Q: What stands out on this target's surface, and what is the binder we start from?

A: The target is a phosphopantetheine-binding protein from Enterobacterales, and its most distinctive residue is the serine that, in carrier proteins of this family, holds the phosphopantetheine arm. The binder is a 68-residue minibinder.

Target sequence: MASVQNELEQWLVERVAAYCRLAPAEIEEDKNFSDYGMDSVFTLTMIGEIEDRYGLELDPTAIWDNPSVGQLRAFLETEISKNAA

Starting binder sequence: SSEEEEIAKAILAELIEAFMKNKGDDDDDKIILFYLKALKKRIKDPELLKVAERLERKIEKRIERARQ

Computed backbone of the complex, before any changes:
């Protein structure tokens, strides 16, 4: 159970870090993505990567509505579970 | 040309924001799509082009859903 959550969180951390040119250790679970300087191009890029990786269709505001790694991970877990049903 | 790609990225960012702020007004979505298709012809960075194409698909889907 926890391994799926860990893999998603680790992947999100790595993607945010790559976009922001930070080390993954600098990415904080509760810190708003805008505090790292993410813009709408990066936001939609990341939405696209999530959609492709997990076979999802996300509202374009998904990251704006869930603007930290912790919030986004929790949201995505519910979306992934809906597809598995 | 590096400068041209930064301008294209800035315009794309504005189109993304316009789309996200628009609440499904069909005429506004069609206007955004028109400018996006023109912008795509100027994008040289393949990663930026992928973002533009994803936006295009989302706009087209919203327009199609409004027609139903």

That serine is the target's Ser40. Around it lie Asp39, a greasy patch of Val41, Phe42 and Leu44, an acidic stretch at Glu51, Asp52 and Glu57, and a rim of Pro60, Thr61 and Trp64. The binder covers these with two helices, its first and third. Helix 1 brings Ile16 and Met20 to the greasy patch and the rim; helix 3 brings Arg54 and Lys58 to the acids. Every structure here is a model, and every binding effect is a score-based prediction from such models, not a measurement.

Q: Take the first variant, with isoleucine 16 to tyrosine and methionine 20 to tryptophan, both on helix 1. How does it compare with the parent, the best design so far?

A: Computed binding goes down steeply, so the parent stays. In the parent, Ile16 packs against the target's Ser40, Val41 and Leu44, while Met20 covers Pro60, Thr61 and Trp64. With both substitutions, the model no longer places either side chain reliably. The larger aromatic rings may be too bulky here, but the pair cannot show which one does the harm.

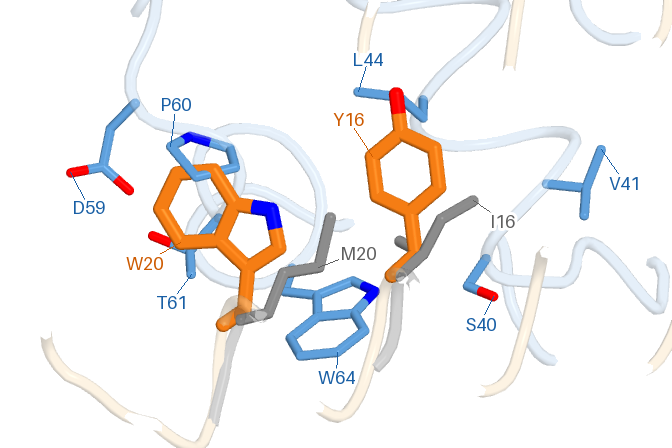
Isoleucine 16 to tyrosine and methionine 20 to tryptophan, laid onto the earlier pose, with old side chains gray, new ones orange and the target's Ser40, Val41, Leu44, Pro60 and Trp64 among the residues in blue. Dashes in these pictures mark polar contacts in a single prediction; the discussion ignores those that don't recur across predictions.

Q: And lysine 9 to arginine, near the start of helix 1?

A: This one sends computed binding up, and arginine 9 joins the parent. Lys9 only packs on the target's Val41. Arg9 keeps that contact, adds Phe42 and forms a salt bridge with Asp39. The new pairing of opposite charges probably helps, even though the binder's Glu17 loses its packing on Trp64.

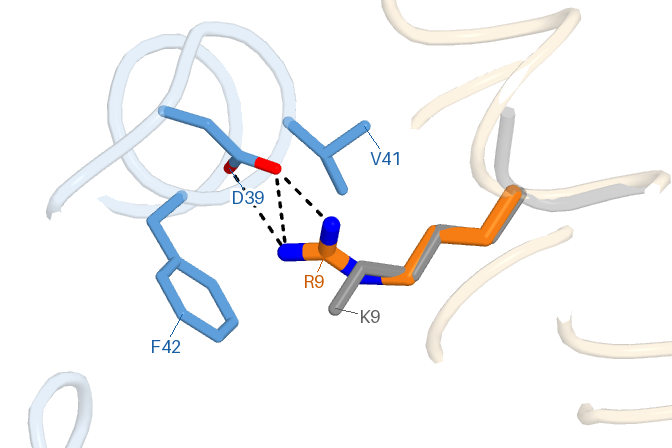
Lysine 9 to arginine, beside the target's Asp39, Val41 and Phe42.

Q: What does leucine 48 to phenylalanine do, on helix 3?

A: Computed binding stays about level, and the substitution is not kept. Leu48 just grazes the target's Val41, whereas Phe48 packs against it properly. The contacts don't explain why this extra greasy contact brings no predicted gain.

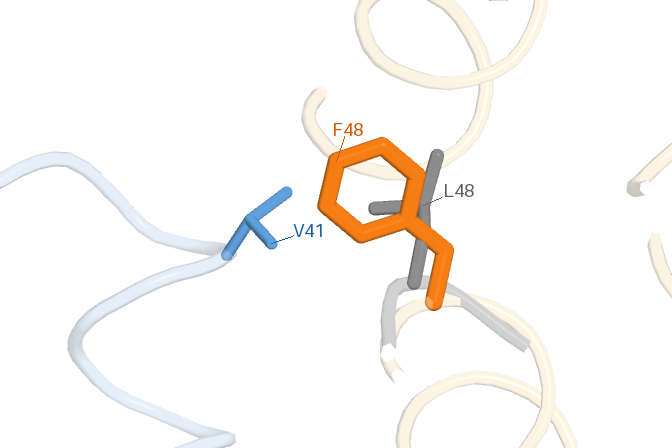
Leucine 48 to phenylalanine, beside the target's Val41.

Q: Now two substitutions on helix 3 together: arginine 54 to aspartate and lysine 58 to valine.

A: A large drop in computed binding follows, and the parent is unchanged. Arg54 packs on the target's Gly48 and forms salt bridges with Glu51 and Asp52; Asp54 holds no lasting contact. Lys58 packs on Leu44 and Pro60, pairs with Glu51 and hydrogen-bonds to the backbone of Leu58, but Val58 keeps only Pro60. Placing a negative charge near target acids is a likely problem, though the two losses cannot be separated.

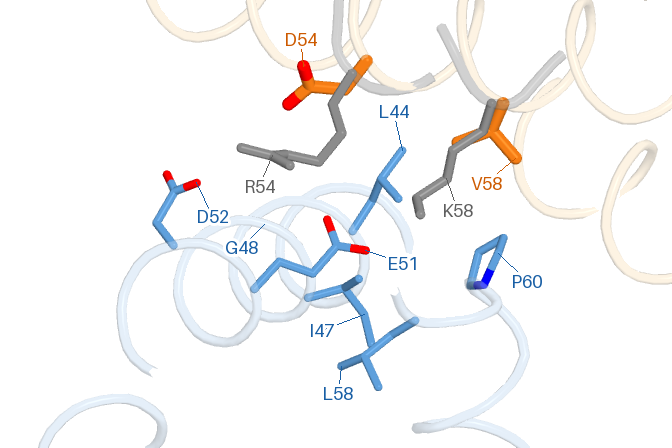
Arginine 54 to aspartate and lysine 58 to valine, beside the target's Leu44, Gly48, Glu51, Asp52 and Pro60.

Q: How about alanine 13 to phenylalanine on helix 1, paired with arginine 54 to asparagine on helix 3?

A: Again computed binding falls a long way, and the parent stands. Ala13 offers a hydrogen bond from its own backbone to the target's Ser40, and Arg54 has its salt bridges with Glu51 and Asp52. Neither new side chain gets a trustworthy position in the model. Asparagine carries no charge to pair with those acids, and phenylalanine is far bulkier than alanine; either could contribute.

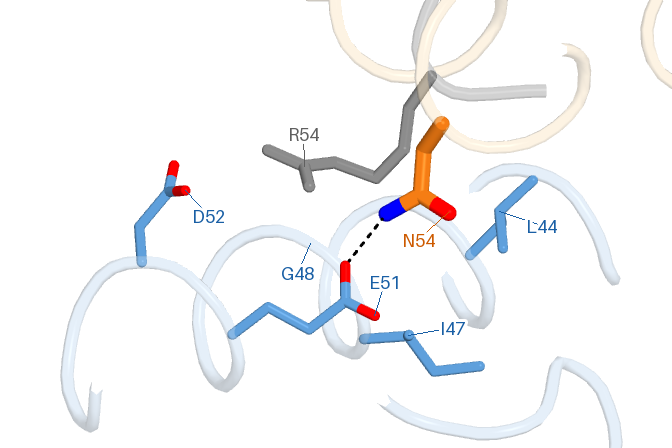
Arginine 54 to asparagine, beside the target's Leu44, Gly48, Glu51 and Asp52.

Q: Lysine 21 to leucine on helix 1, with arginine 65 to glutamate on helix 3?

A: No real change in computed binding, so neither is carried forward. Leu21 packs on the target's Trp64 just as Lys21 does. Glu65 gives up Arg65's salt bridge with Glu57. That bridge may count for little, unless leucine 21 is hiding its loss.

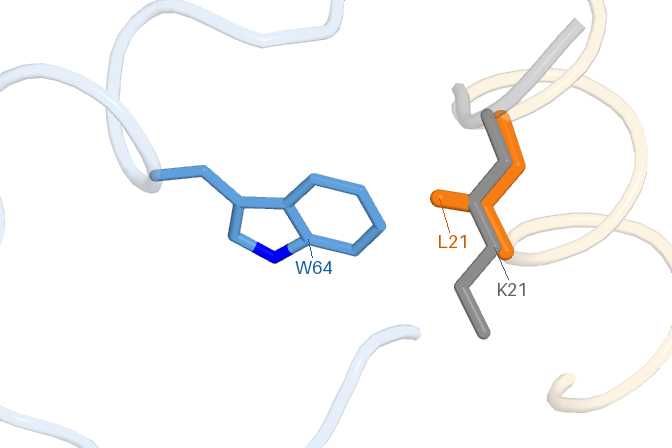
Lysine 21 to leucine, beside the target's Trp64.

Q: Next, valine 51 to isoleucine and lysine 58 to asparagine, both on helix 3.

A: Computed binding goes down plainly, and the parent remains. Ile51 packs on the target's Leu44 and Thr45, as Val51 does. Asn58 keeps Pro60 but loses the packing on Leu44, the salt bridge with Glu51 and the hydrogen bond to Leu58's backbone. The missing positive charge is the likelier cause, though the pair leaves some doubt.

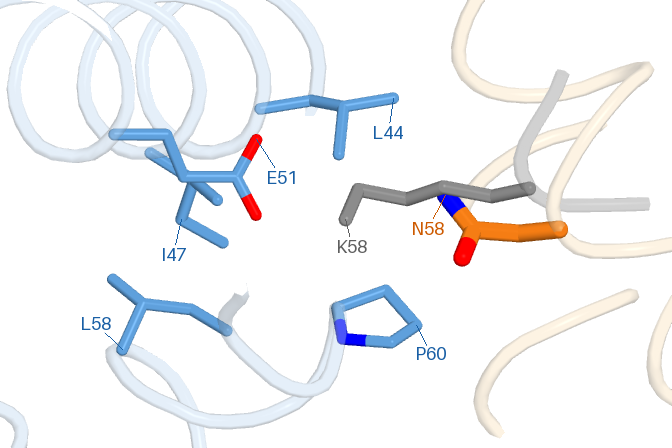
Lysine 58 to asparagine, beside the target's Leu44, Glu51, Leu58 and Pro60.

Q: What happens with alanine 13 to asparagine on helix 1 and valine 51 to threonine on helix 3?

A: Up goes computed binding, and both substitutions enter the parent. Asn13's side chain hydrogen-bonds to the backbone of the target's Ser40 and Val41, and it packs on Asp39 and Val41. Thr51 keeps Leu44 and trades packing on Thr45 for a hydrogen bond to it. Elsewhere, Glu17 gains a hydrogen bond to Ser40, and Lys50 a salt bridge with Asp52. Added polar contacts probably help, but the credit is shared.

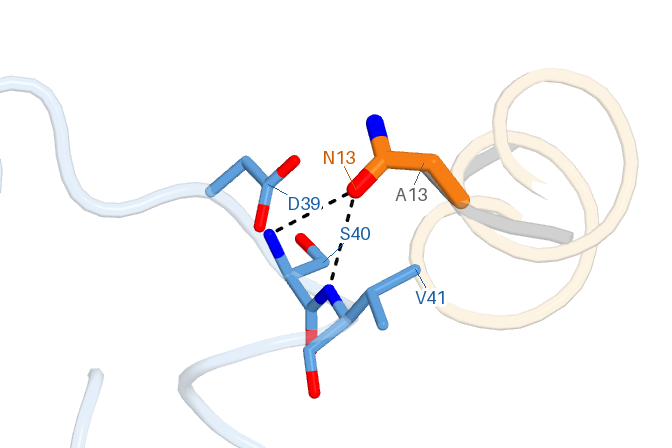
Alanine 13 to asparagine, beside the target's Asp39, Ser40 and Val41.

Q: Glutamate 17 to aspartate, on helix 1 and facing the serine?

A: Computed binding holds steady, and glutamate stays. Glu17 hydrogen-bonds to the target's Ser40; the shorter Asp17 merely grazes Ser40 and Trp64. Losing that bond seems to cost little.

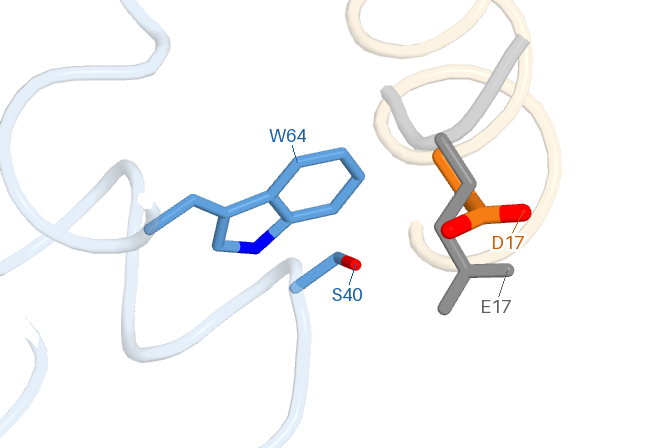
Glutamate 17 to aspartate, beside the target's Ser40 and Trp64.

Q: Then methionine 20 to isoleucine, on helix 1?

A: Computed binding rises, and isoleucine 20 becomes part of the parent. Both side chains pack on the target's Pro60, Thr61 and Trp64. Around them, the binder's Ile16 gains packing on Trp64 while Lys21 loses its own. Isoleucine is greasy like methionine, so it suits the rim, but the contacts only partly account for the improvement.

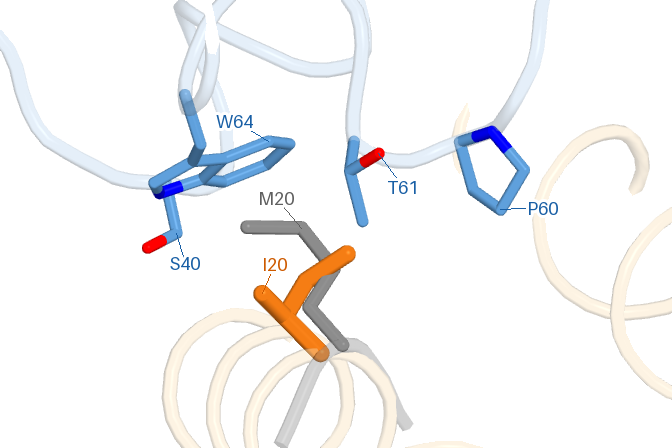
Methionine 20 to isoleucine, beside the target's Ser40, Pro60, Thr61 and Trp64.

Q: Leucine 12 to lysine, also on helix 1?

A: Computed binding drops sharply, and the parent keeps its leucine. Leu12 packs on the target's Val41, while Lys12 has no dependable placement in the model. A charged side chain is probably a poor partner for greasy valine, and here a single substitution accounts for the whole fall.

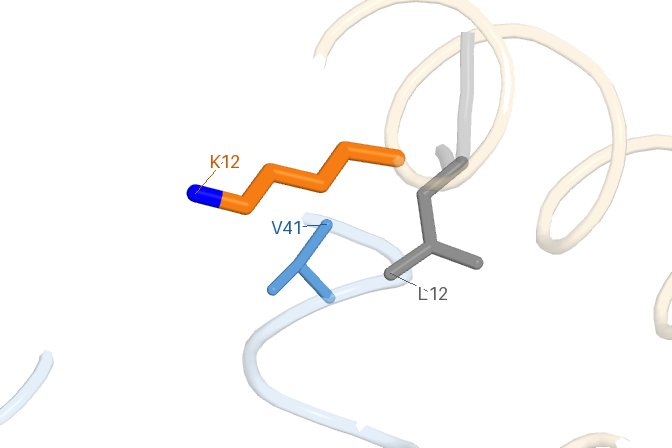
Leucine 12 to lysine, beside the target's Val41.

Q: Does glutamate 17 to aspartate behave differently now that the parent has isoleucine 20?

A: It doesn't: computed binding is again nearly unchanged, and glutamate stays. The contacts are reversed, though. In this parent Glu17 only skims the target's Ser40, and Asp17 makes the hydrogen bond. Across both backgrounds, that bond appears to matter little.

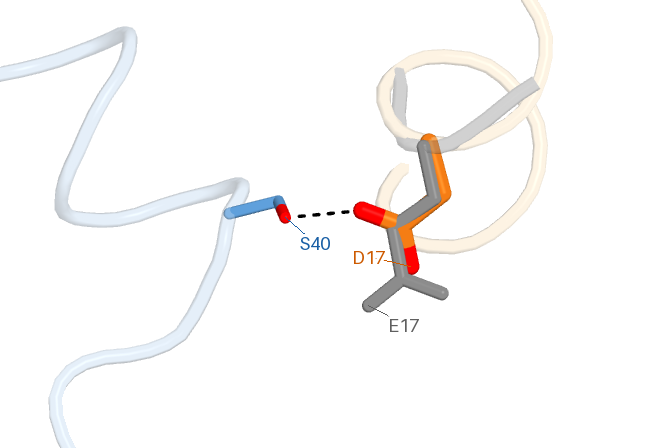
Glutamate 17 to aspartate in the newer parent, beside the target's Ser40.

Q: Isoleucine 20 back to methionine on helix 1, along with arginine 54 to methionine on helix 3?

A: The pair lowers computed binding, and the parent is kept. Met20 covers the same target residues, Pro60, Thr61 and Trp64, but Ile16 loses Trp64. Met54 packs on Leu44 and Gly48 without Arg54's salt bridges to Glu51 and Asp52. An uncharged side chain cannot replace those, which may add to the cost of restoring methionine 20.

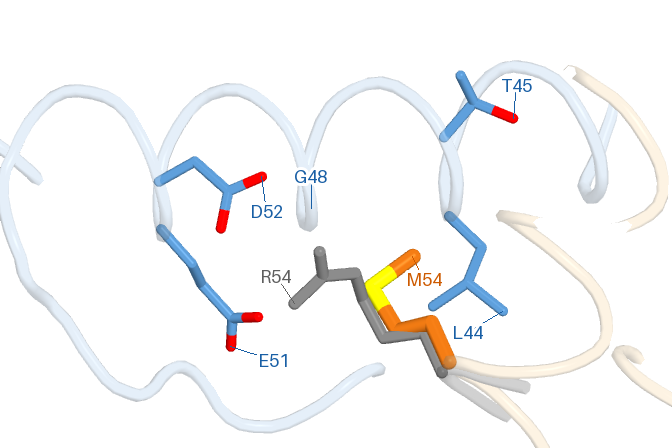
Arginine 54 to methionine, beside the target's Leu44, Thr45, Gly48, Glu51 and Asp52.

Q: Glutamate 5 to tyrosine, near the start of helix 1?

A: Computed binding barely moves, and the parent is unchanged. Neither Glu5 nor Tyr5 keeps a lasting contact with the target, which fits the flat result.

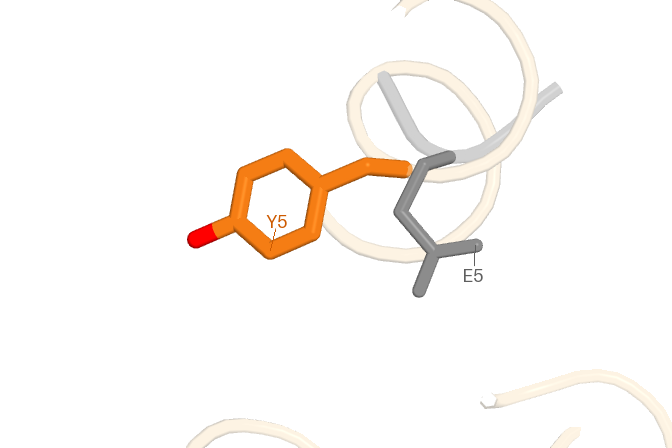
Glutamate 5 to tyrosine, with no target residue close enough to be drawn.

Q: Glutamate 64 to alanine, on helix 3?

A: Much the same computed binding as before, so glutamate 64 remains. Neither side chain has a steady target contact, so removing this charge has little visible to disturb.

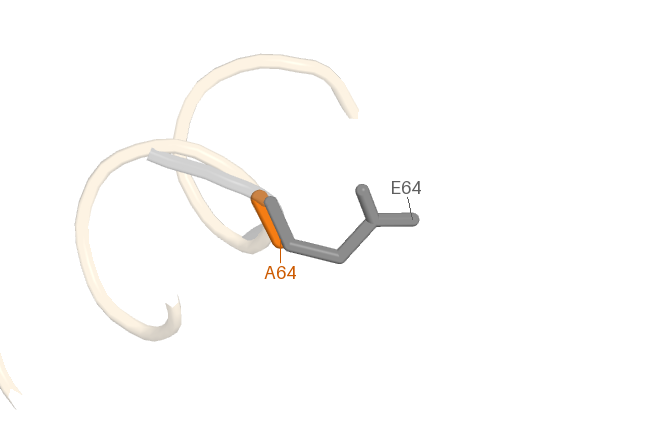
Glutamate 64 to alanine, with no target residue close enough to be drawn.

Q: Leucine 55 to lysine together with lysine 58 to glutamine, on helix 3?

A: Computed binding falls heavily, and neither is adopted. Leu55 packs on the target's Leu44, and Lys58 has its packing, its salt bridge with Glu51 and its hydrogen bond to Leu58's backbone. The model finds no convincing position for either replacement. Charge against greasy Leu44 and lost charge near Glu51 are both plausible causes, and the pair cannot rank them.

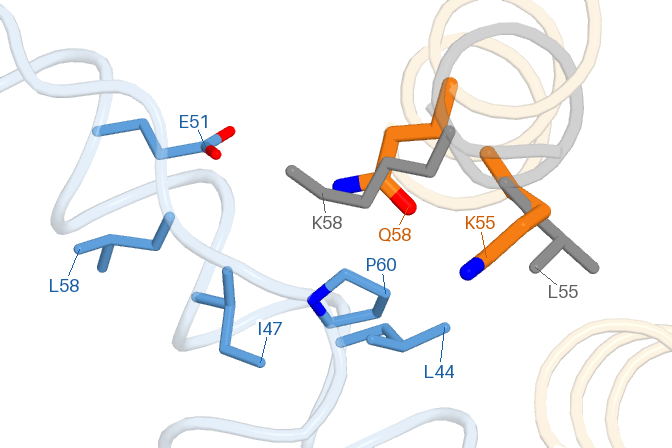
Leucine 55 to lysine and lysine 58 to glutamine, beside the target's Leu44, Glu51, Leu58 and Pro60.

Q: Threonine 51 to lysine and arginine 54 to tyrosine, again on helix 3?

A: Down goes computed binding, and the parent holds. Lys51 keeps the hydrogen bond to the target's Thr45 but loses Leu44. Tyr54 packs on Leu44 and Gly48 and hydrogen-bonds to Glu51, yet both of Arg54's salt bridges disappear. Lys58 also loses Leu44, and Lys61 its packing on Glu57. Tyrosine's lack of positive charge probably contributes, alongside whatever lysine 51 costs.

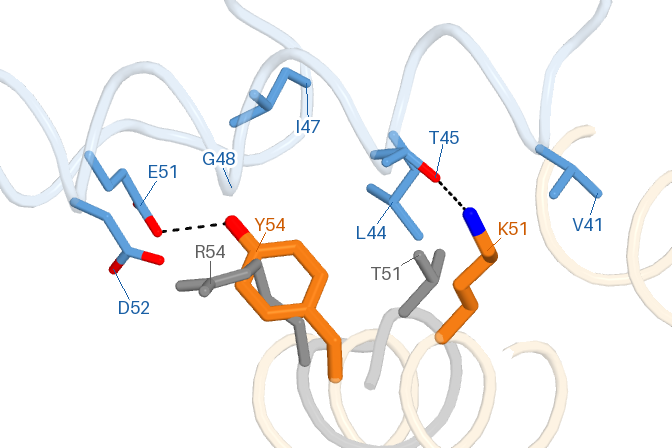
Threonine 51 to lysine and arginine 54 to tyrosine, beside the target's Leu44, Thr45, Gly48, Glu51 and Asp52.

Q: Serine 2 to proline on helix 1, with glutamate 47 to aspartate on helix 3?

A: Computed binding is about even with the parent's, and neither substitution is kept. Neither position has a lasting target contact before or after, in line with the small effect.

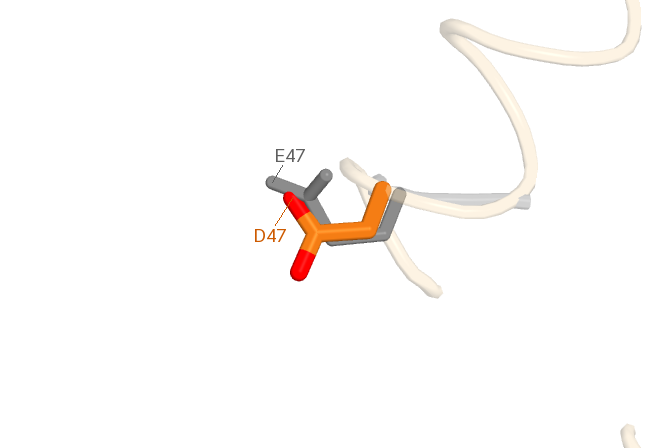
Glutamate 47 to aspartate, with no target residue close enough to be drawn.

Q: Phenylalanine 19 to tyrosine on helix 1, plus lysine 58 to valine on helix 3?

A: Computed binding goes down, and the parent stays. Tyr19 packs on the target's Pro60, as Phe19 does. Val58 keeps Pro60 alone, without the salt bridge to Glu51. Arg54 gains Leu44 but loses its bridge to Asp52, and Ile20 loses Pro60 and Thr61. Loss of charge at position 58 is a likely factor, though tyrosine 19 may share the blame.

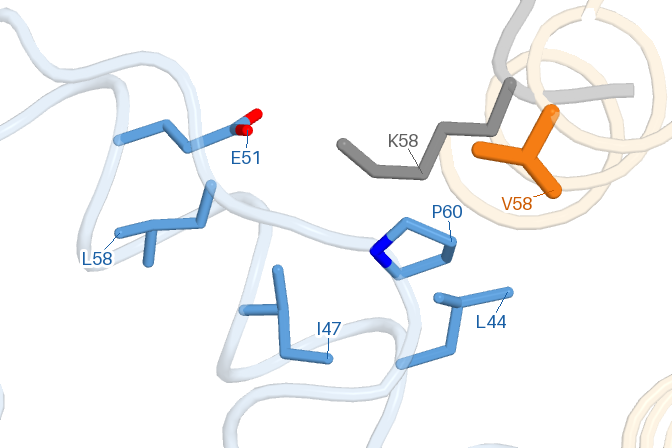
Lysine 58 to valine, beside the target's Leu44, Glu51, Leu58 and Pro60.

Q: So which design comes out best overall?

A: The current parent, which differs from the start by arginine 9, asparagine 13, isoleucine 20 and threonine 51. Its computed binding is far above the starting design's, and its modelled interface is confident.

Best binder sequence: SSEEEEIARAILNELIEAFIKNKGDDDDDKIILFYLKALKKRIKDPELLKTAERLERKIEKRIERARQ

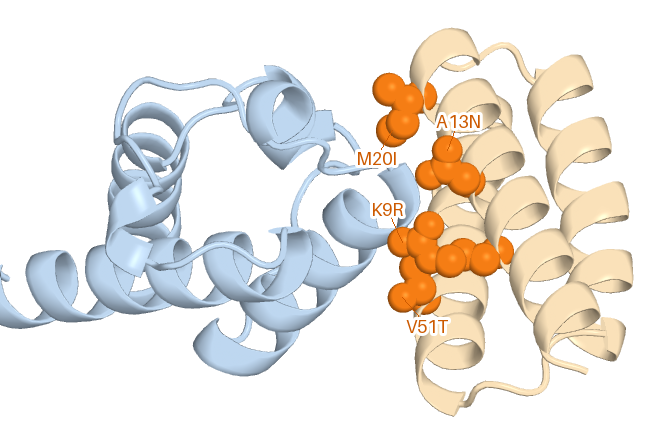
The whole final complex, target pale blue and binder pale orange, with the side chains that differ from the start as orange spheres.

Q: What, then, does this target want from a binder?

A: The predictions favor a greasy core edged with well-placed charge. On helix 1, position 12 should stay greasy against the target's Val41, since lysine alone is costly there. Position 20 prefers isoleucine to methionine at the Pro60, Thr61 and Trp64 rim. Isoleucine at 16 is worth keeping, though its tyrosine replacement was only modelled beside tryptophan 20. Arginine at 9 suits Asp39, and asparagine at 13 suits the backbone around Ser40, with its credit shared with threonine 51.

On helix 3, positions 54 and 58 call for positive charge facing Glu51 and Asp52. Aspartate, asparagine, methionine and tyrosine at 54, and valine, asparagine and glutamine at 58, all come with lower computed binding, although always beside another substitution. Leucine at 55 looks right for Leu44, with the same caution.

What to avoid, then, is charge pointed at the greasy patch, and acidic or neutral side chains where the target's acids need a positive partner. Positions 2, 5, 47 and 64, which lack steady target contacts, offer little predicted leverage, and shortening the acid at 17 changes little either.